Target: a bacterial phosphatase.

Target sequence: MNASKTIIGVAIATLISSPIAAQTTPQPLETVRNFQVVNANLSSAGQIGYDQIPLLSEQGYDVVVNLAIADERRNGEEGFLVAETGLTYVHIPVDWETPEVADVRMFFDVMEANEGRKVFVHCFANMRASAFVYMYRTLVEAVPEAEALATMNEVWDPDEFDQWAELIRKAQTELKQN

Starting minibinder sequence: MRLKLLYAIYTYNKETRTGTIIEVYRDLDDPDPDEDIVVVEVYSVDADGTRTLIGSSTSLVPRR

Structure prediction before any mutation:
Amino acid sequence: MNASKTIIGVAIATLISSPIAAQTTPQPLETVRNFQVVNANLSSAGQIGYDQIPLLSEQGYDVVVNLAIADERRNGEEGFLVAETGLTYVHIPVDWETPEVADVRMFFDVMEANEGRKVFVHCFANMRASAFVYMYRTLVEAVPEAEALATMNEVWDPDEFDQWAELIRKAQTELKQN
Amino acid sequence: MRLKLLYAIYTYNKETRTGTIIEVYRDLDDPDPDEDIVVVEVYSVDADGTRTLIGSSTSLVPRR
Repeated sequence: MNASKTIIGVAIATLISSPIAAQTTPQPLETVRNFQVVNANLSSAGQIGYDQIPLLSEQGYDVVVNLAIADERRNGEEGFLVAETGLTYVHIPVDWETPEVADVRMFFDVMEANEGRKVFVHCFANMRASAFVYMYRTLVEAVPEAEALATMNEVWDPDEFDQWAELIRKAQTELKQN
Repeated sequence: MRLKLLYAIYTYNKETRTGTIIEVYRDLDDPDPDEDIVVVEVYSVDADGTRTLIGSSTSLVPRR
């Protein structure tokens, strides 16, 4: 088996200044699509901008979990940029049409390995992310169903999508830890 | 051989100014229903963004 990959995962961004002041200040994390503070150690969101990544370190995040599929323009360079700030970056690409219980299990393993650390979980729109967080909170952290559901439902209702309703049901059957 | 990325982990060492990327794949052509063929690749990333493969392995992992 030959699995050789040469992927240059870092784009070099060059900033050019001019006599007219260029805006270089990143927008606050709260402007990320559907940004949500779940608790003191956990936030979920849509796709963070590359210029906003340093804000994660500045606000005390330790880990970034990206659940979106790979997209060269939106997140192809994200992992290196996050890691350069001193954070751990984990990418678990979750397919929207066929999300798998194995993806959820991997997410649980990542969260449990980073217990006590501040985690930023994201995808493109916070739909995948909020659903994975909901499953983690109810199946691992034993947060009451109504509380965890209300938080996710501020973003969307996965029961409106057959494959997401099925994923949640399978996770509740296969991954419940007591 | 078709590989699906299961996950990737990126870290950075400020003292050596180098990154490490671990990519973990599943072989989609694996016919065995009870085991996954898992490929792990480890890269070093230098300050200019160049990735160098520094390790790889292939393992049979029981399906969880």

All structures and binding effects described here are computed predictions, and none has been measured.

## A8->G/E23->D

What happens when the binder takes two shortening edits, A8->G/E23->D, in its first and second strands?

Result: The mutant underperforms the starting design, our baseline, by a wide margin in silico. In the baseline, binder A8 makes a backbone-to-backbone hydrogen bond with target H91, while binder E23 has no steady contact. The mutant cannot be placed reliably on the target. Glycine can make the same bond, but its flexibility may loosen the strand, although the effects of the two edits cannot be separated. Neither is kept.

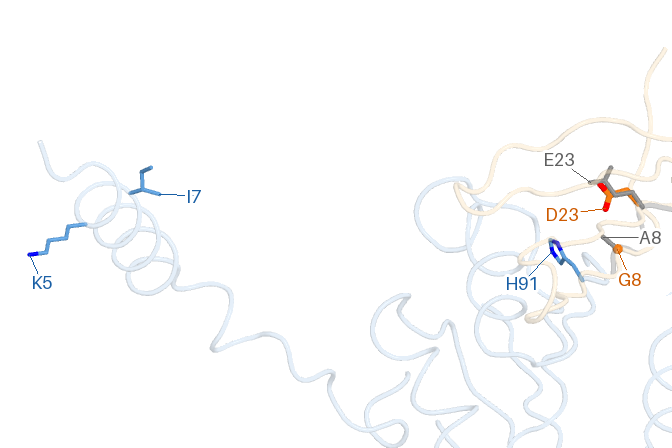
The A8->G/E23->D edits are shown with old side chains in gray, new ones in orange, and target K5, I7 and H91 in blue. In every panel, a dashed line is a polar contact in that particular model; the text goes by what most predictions agree on, which may be fewer bonds.

## Y12->T

How does the binder fare with Y12->T, which trades a first-strand aromatic ring for a small side chain that suits strands?

Result: It underperforms the baseline in silico. Binder Y12 rests against A83 and E84 on a target helix, and with threonine there is no dependable model of the complex. Threonine is probably too short to cover the surface that the ring reaches. Y12 stays.

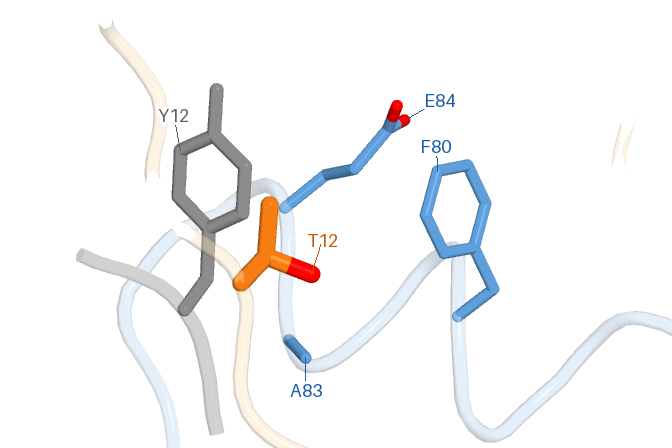
Binder edit Y12->T is shown with target F80, A83 and E84.

## L3->W/Y43->K

What comes of L3->W/Y43->K, which adds a large ring to the binder's first strand and swaps a ring for a positive charge in its third?

Result: In silico, the pair underperforms the baseline and is dropped. Neither original residue touches the target consistently, and the mutant's position is uncertain, so the contacts do not explain the loss.

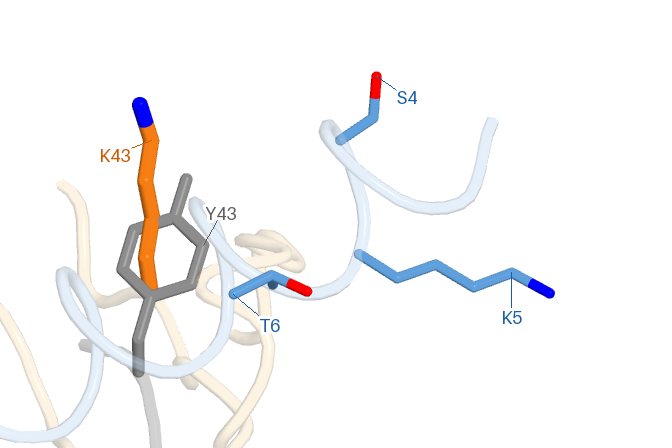
Binder edit Y43->K appears with target S4, K5 and T6.

## L3->W

What does L3->W do alone, with binder Y43 left in place?

Result: This mutant also underperforms in silico, so the baseline keeps L3. Tryptophan here is enough to cause a loss, which leaves the effect of Y43->K unknown. The leucine has no steady target contact to lose, and the mutant gives no trustworthy bound arrangement. The bulky ring might disturb the start of the strand, but that is conjecture.

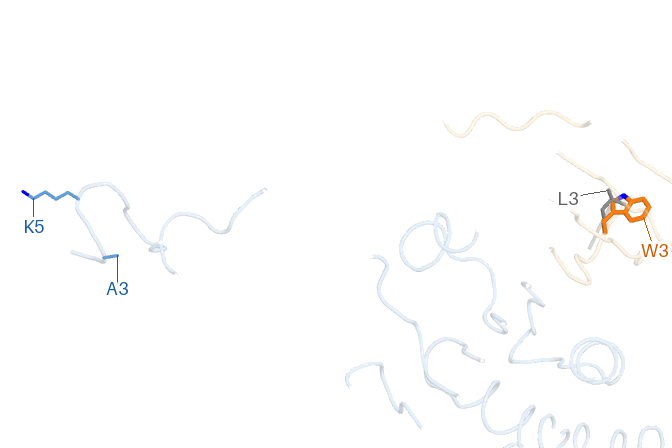
Binder edit L3->W is drawn with target A3 and K5.

## R26->L/V39->E

Does it matter if the binder becomes more negative through R26->L/V39->E, in its second and third strands?

Result: The mutant underperforms the baseline in silico and is set aside. Binder R26 forms a salt bridge with target E100, whereas binder V39 has no regular partner. No clear binding mode emerges after the edits. Leucine cannot form that bridge, and the added glutamate may be unwelcome near an acidic surface, so either edit could be responsible.

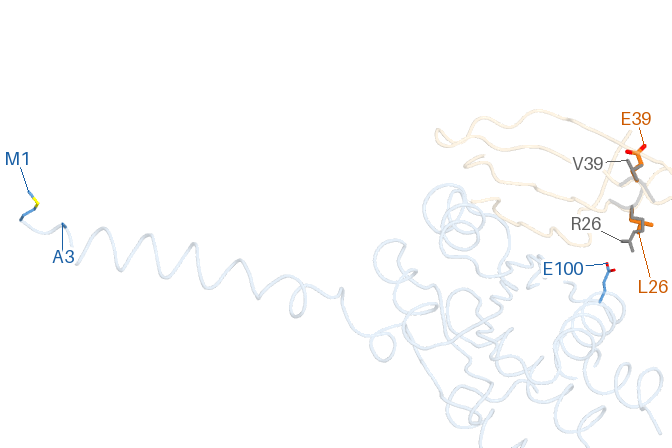
Binder edits R26->L/V39->E are shown with target M1, A3 and E100.

## Y7->W

How does a larger aromatic residue, introduced by Y7->W, affect the middle of the binder's first strand?

Result: Tryptophan underperforms tyrosine in silico, and Y7 remains. The tyrosine lies against target M106, whose flexible, sulfur-containing side chain is a good partner for an aromatic ring. The mutant has no reliable placement. Since tryptophan is aromatic too, the loss suggests that the size or shape of the ring matters here.

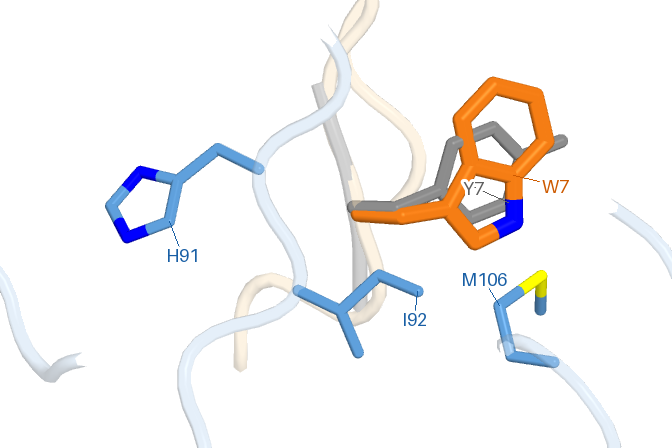
Binder edit Y7->W appears with target H91, I92 and M106.

## K14->Q

What follows from K14->Q, which replaces a positive charge with a neutral amide in the loop after the binder's first strand?

Result: The mutant outperforms the baseline by a wide margin in silico. Binder K14 only grazes target T85 and G86, while the new glutamine makes a hydrogen bond to the backbone of target E84. Backbone groups near the end of a helix often lack partners within it, and the amide may use one to settle the loop. K14->Q is carried forward in the new baseline.

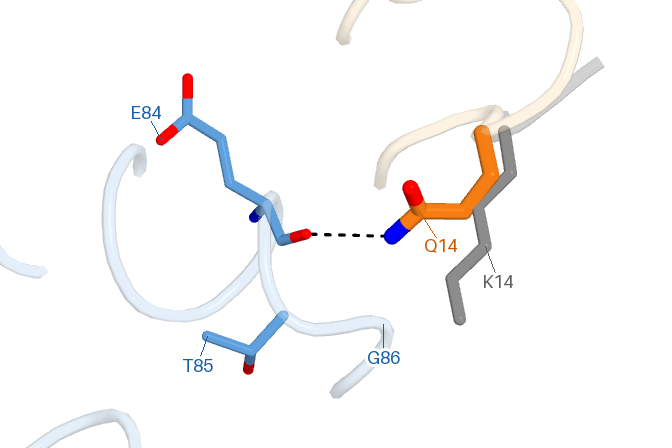
Binder edit K14->Q is drawn with target E84, T85 and G86.

## A8->V

Valine generally favors strands, so what does A8->V do in the binder's first strand?

Result: It heavily underperforms the baseline in silico and is not kept. Binder A8 pairs through its backbone with target H91, and the valine mutant cannot be positioned with confidence. A branched side chain may crowd the place where the two backbones meet. Together with the earlier glycine-containing mutant, this suggests that alanine offers a useful balance of small size and backbone stiffness.

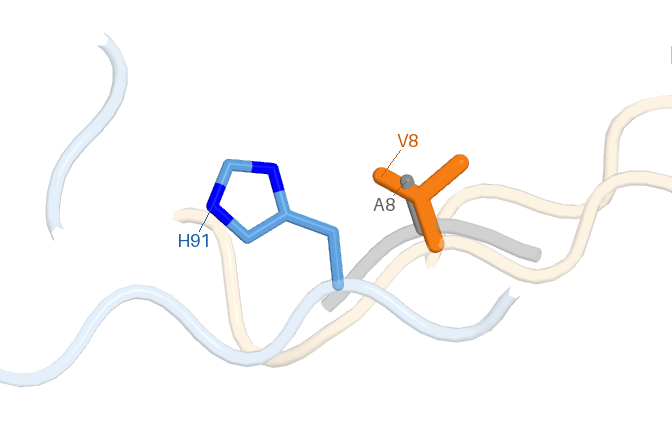
Binder edit A8->V is shown with target H91.

## L5->Y/Y10->F

What is the effect of L5->Y/Y10->F, which adds a ring at one position in the binder's first strand and removes a hydroxyl at another?

Result: In silico, this mutant underperforms badly, leaving the baseline unchanged. Binder L5 makes nonpolar contact with target P93. Binder Y10 sits against target G79, F80 and Y89, and also pairs with the backbone of Y89. The mutant's complex is too uncertain to read. Extra bulk at position 5 or the missing hydroxyl at position 10 could account for the drop.

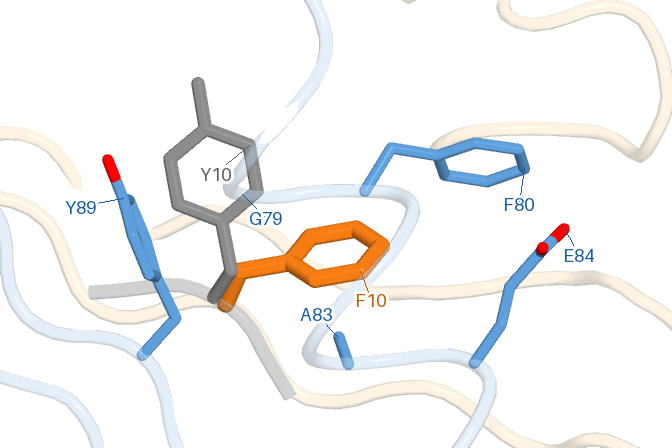
Binder edit Y10->F, with the mutant laid onto the earlier design's pose, appears with target G79, F80, A83, E84 and Y89.

## K4->A

How does the binder respond to K4->A, which trims a lysine near the start of its first strand to a methyl group?

Result: The mutant greatly underperforms the baseline in silico. Binder K4 forms a salt bridge with target E100, which alanine cannot do, and no convincing complex is predicted without it. Because this is a single edit, it points to the charge pair as a likely anchor for this end of the strand. K4 is retained.

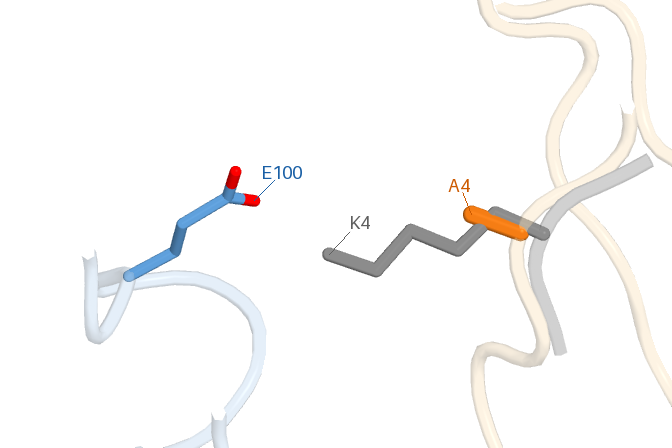
Binder edit K4->A is drawn with target E100.

## Y7->Q

What if binder position 7 becomes polar and flexible through Y7->Q?

Result: Glutamine underperforms tyrosine by a large margin in silico and is discarded. In the baseline, binder Y7 nestles against target I92 and M106, while the mutant has no well-defined place on the target. An amide is probably a poor cover for these two nonpolar side chains. With tryptophan also losing ground, the site seems to favor a ring of about tyrosine's size.

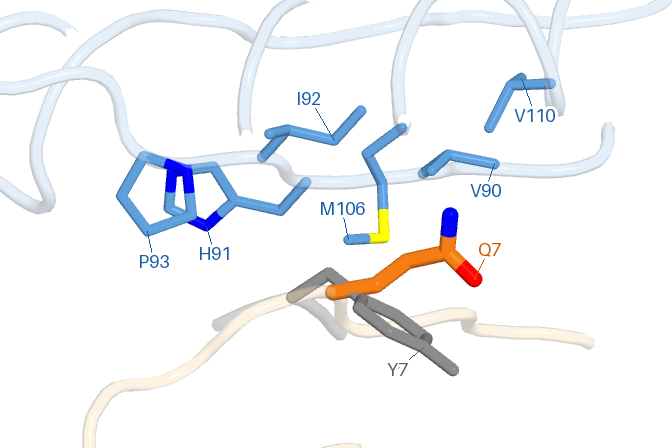
Binder edit Y7->Q is shown with target residues including I92, P93, M106 and V110.

## L6->V/Y10->L

Where does L6->V/Y10->L leave the binder, given that both first-strand replacements are smaller and nonpolar?

Result: The mutant underperforms severely in silico, and neither edit is adopted. Binder L6 only brushes target H91, I92 and P93, whereas binder Y10 lies firmly against target G79, F80 and Y89. The new contacts cannot be assigned with confidence. Losing the ring is a plausible cause, but both mutants at position 10 carry a second edit, so the need for tyrosine remains an inference.

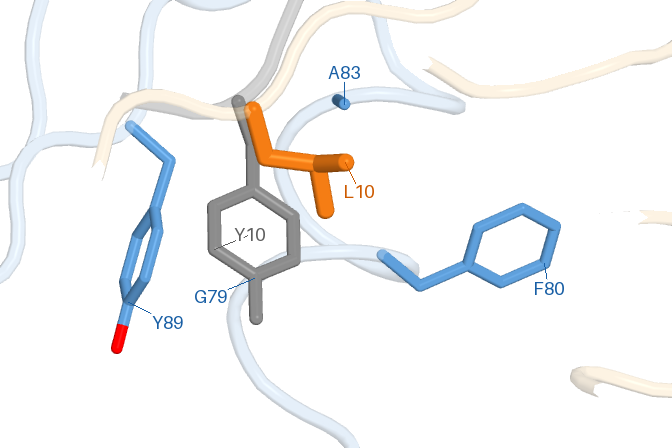
Binder edit Y10->L appears with target G79, F80, A83 and Y89.

## P33->A

What changes with P33->A, which frees the backbone in the loop between the binder's second and third strands?

Result: The mutant roughly matches the baseline in silico. Neither proline nor alanine has a steady contact with the target, which is consistent with a tolerant position outside the interface. The baseline stays as it is.

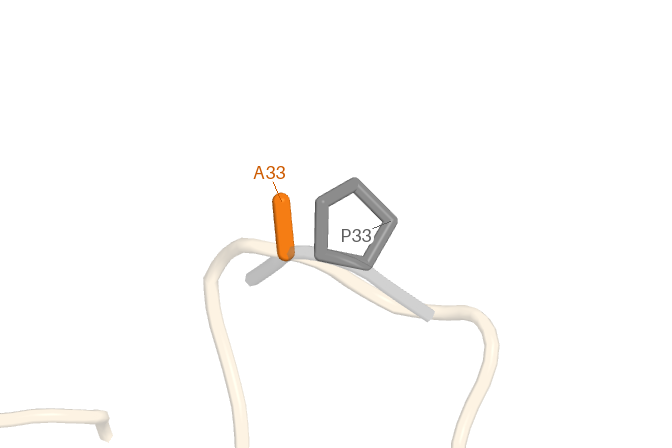
Binder edit P33->A is shown with no target residue close enough to be drawn.

## I9->Y/D46->L

How does I9->Y/D46->L fare, placing a ring in the binder's first strand and a nonpolar side chain in its third?

Result: It underperforms the baseline by a long way in silico and is dropped. Binder I9 touches target V90, and the tyrosine keeps that contact while also reaching target T88. Binder position 46 has no steady target partner before or after. The contacts do not explain the loss, which might arise within the binder's own fold. Touching more of the target does not ensure stronger predicted binding.

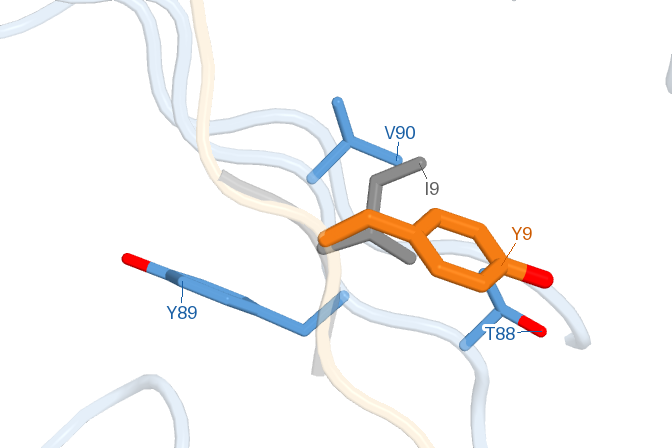
Binder edit I9->Y is drawn with target T88, Y89 and V90.

## G19->Y

What happens when G19->Y puts a large side chain where the binder's second strand has none?

Result: In silico, the mutant far outperforms the baseline. Binder G19 has no steady contact, but the tyrosine lies against target F80 and E84 and makes a hydrogen bond to E84. Tyrosine appears well suited to this mixed patch of helix, offering a ring to the phenylalanine and a polar group to the glutamate. Replacing glycine may also steady the strand. G19->Y joins K14->Q in the baseline.

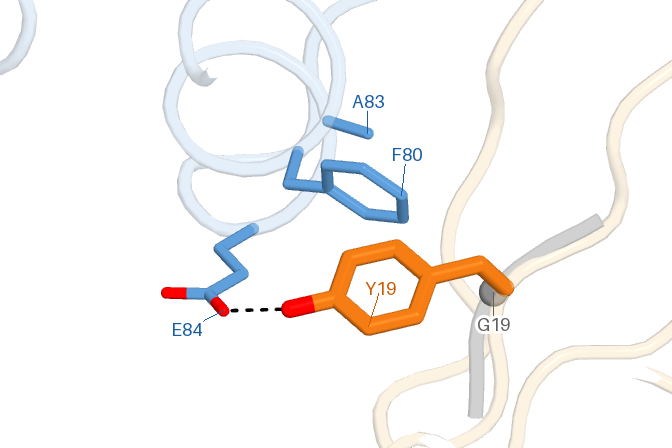
Binder edit G19->Y appears with target F80, A83 and E84.

## E23->R/P33->A

What does E23->R/P33->A do, combining a charge reversal in the binder's second strand with the loop edit seen earlier?

Result: The pair outperforms the baseline in silico, and both edits are carried forward. Neither position contacts the target steadily before or after, but the interface shifts elsewhere. Binder R51 gains a salt bridge with target E77 and a contact with target F80. Meanwhile, binder I9, R26 and V45 lose their respective contacts with target V90, E100 and F80.

P33->A alone makes little difference on an earlier baseline, which hints at a role for E23->R, though that edit is not tested alone. A less negative binder may sit differently against this acidic surface.

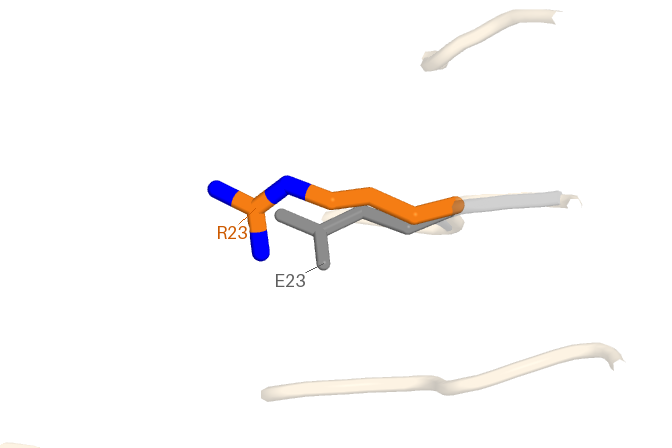
Binder edit E23->R is shown with no target residue near enough to appear.

## L5->N/R51->P

How does the binder take L5->N/R51->P, with an amide in its first strand and a proline in its fourth?

Result: This mutant underperforms in silico, so the baseline keeps L5 and R51. Binder L5 rests on target P93, which asparagine hardly reaches. Proline at binder position 51 still meets target F80 but loses the salt bridge to target E77.

Elsewhere, binder Y19 loses its hydrogen bond to target E84, while binder I9, Y19 and Y43 gain contacts with target V90, A83 and F80, respectively. These gains apparently fail to offset the losses, and proline may also distort its strand. Neither edit can be singled out.

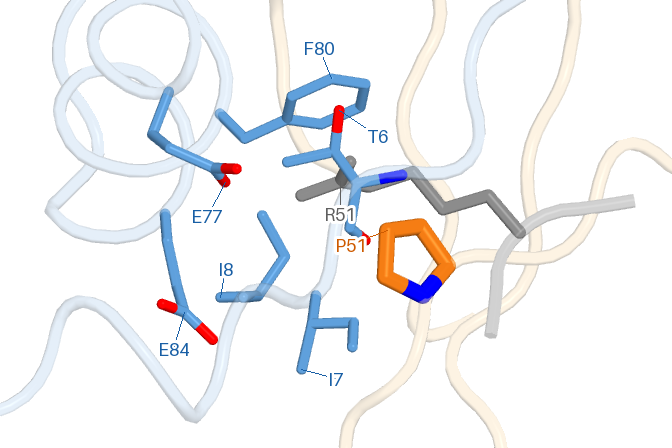
Binder edit R51->P is drawn with target residues including E77, F80 and E84.

## Q14->N

What is the effect of Q14->N, which keeps the amide in the binder's loop but shortens its reach by one carbon?

Result: The two designs perform about equally in silico, and Q14 stays. In this baseline, binder Q14 only skims target E84 and no longer shows its earlier hydrogen bond. Asparagine has no steady contact at all. There is probably little left to lose here, which suggests that a residue's value depends on the design around it.

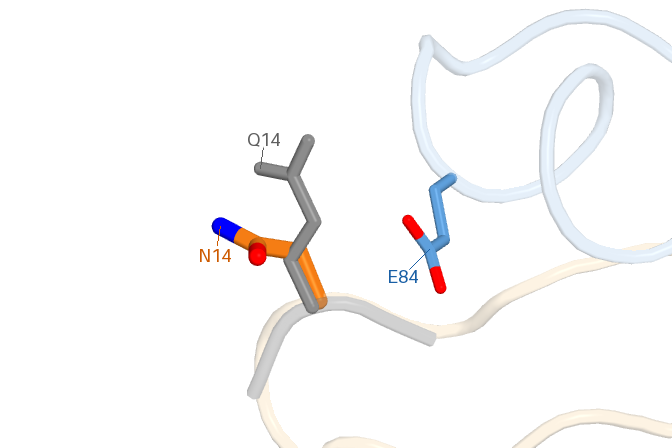
Binder edit Q14->N is shown with target E84.

## What this target wants from a binder

The best design overall carries K14->Q/G19->Y/E23->R/P33->A. It far outperforms the starting design in silico, and its interface is predicted with confidence.

Final sequence: MRLKLLYAIYTYNQETRTYTIIRVYRDLDDPDADEDIVVVEVYSVDADGTRTLIGSSTSLVPRR

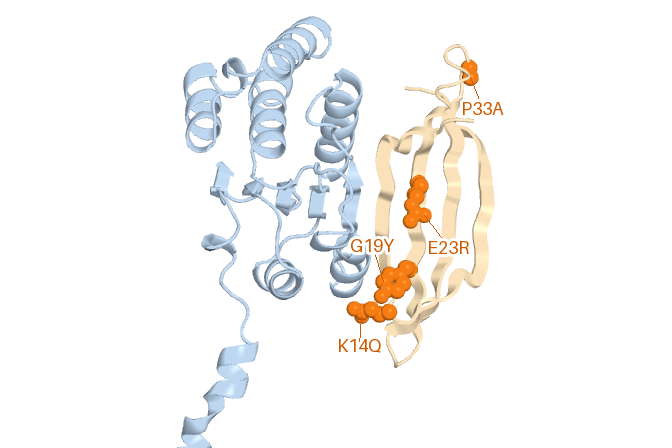
The whole final complex is shown with the target in pale blue, the binder in pale orange, and side chains that differ from the start as orange spheres.

The predictions favor a binder whose first strand pairs with a target strand, through backbone hydrogen bonds from binder A8 and Y10 to target H91 and Y89. Along that binder strand, they favor a positive K4 for target E100, a nonpolar L5 for target P93, and a small alanine at position 8. Tyrosines supply much of the packing, with binder Y7 on target M106, binder Y10 on target G79, F80 and Y89, and binder Y12 on target A83 and E84.

The target helix bearing E77, F80 and E84 appears to reward packing combined with polar bonds. Binder Y19 and R51 offer both, and binder I21 adds nonpolar contact with target F80. At binder position 14, a neutral amide is favored over lysine. Binder R64 forms a salt bridge with target D109 despite lying near the like-charged target R105, though no mutant tests it.

The predictions argue against removing the charge at binder position 4, replacing Y7 with tryptophan or glutamine, putting valine at position 8, or shrinking Y12 to threonine. They also counsel care outside the interface, since tryptophan at binder position 3 weakens predicted binding even though the leucine it replaces has no steady hold on the target.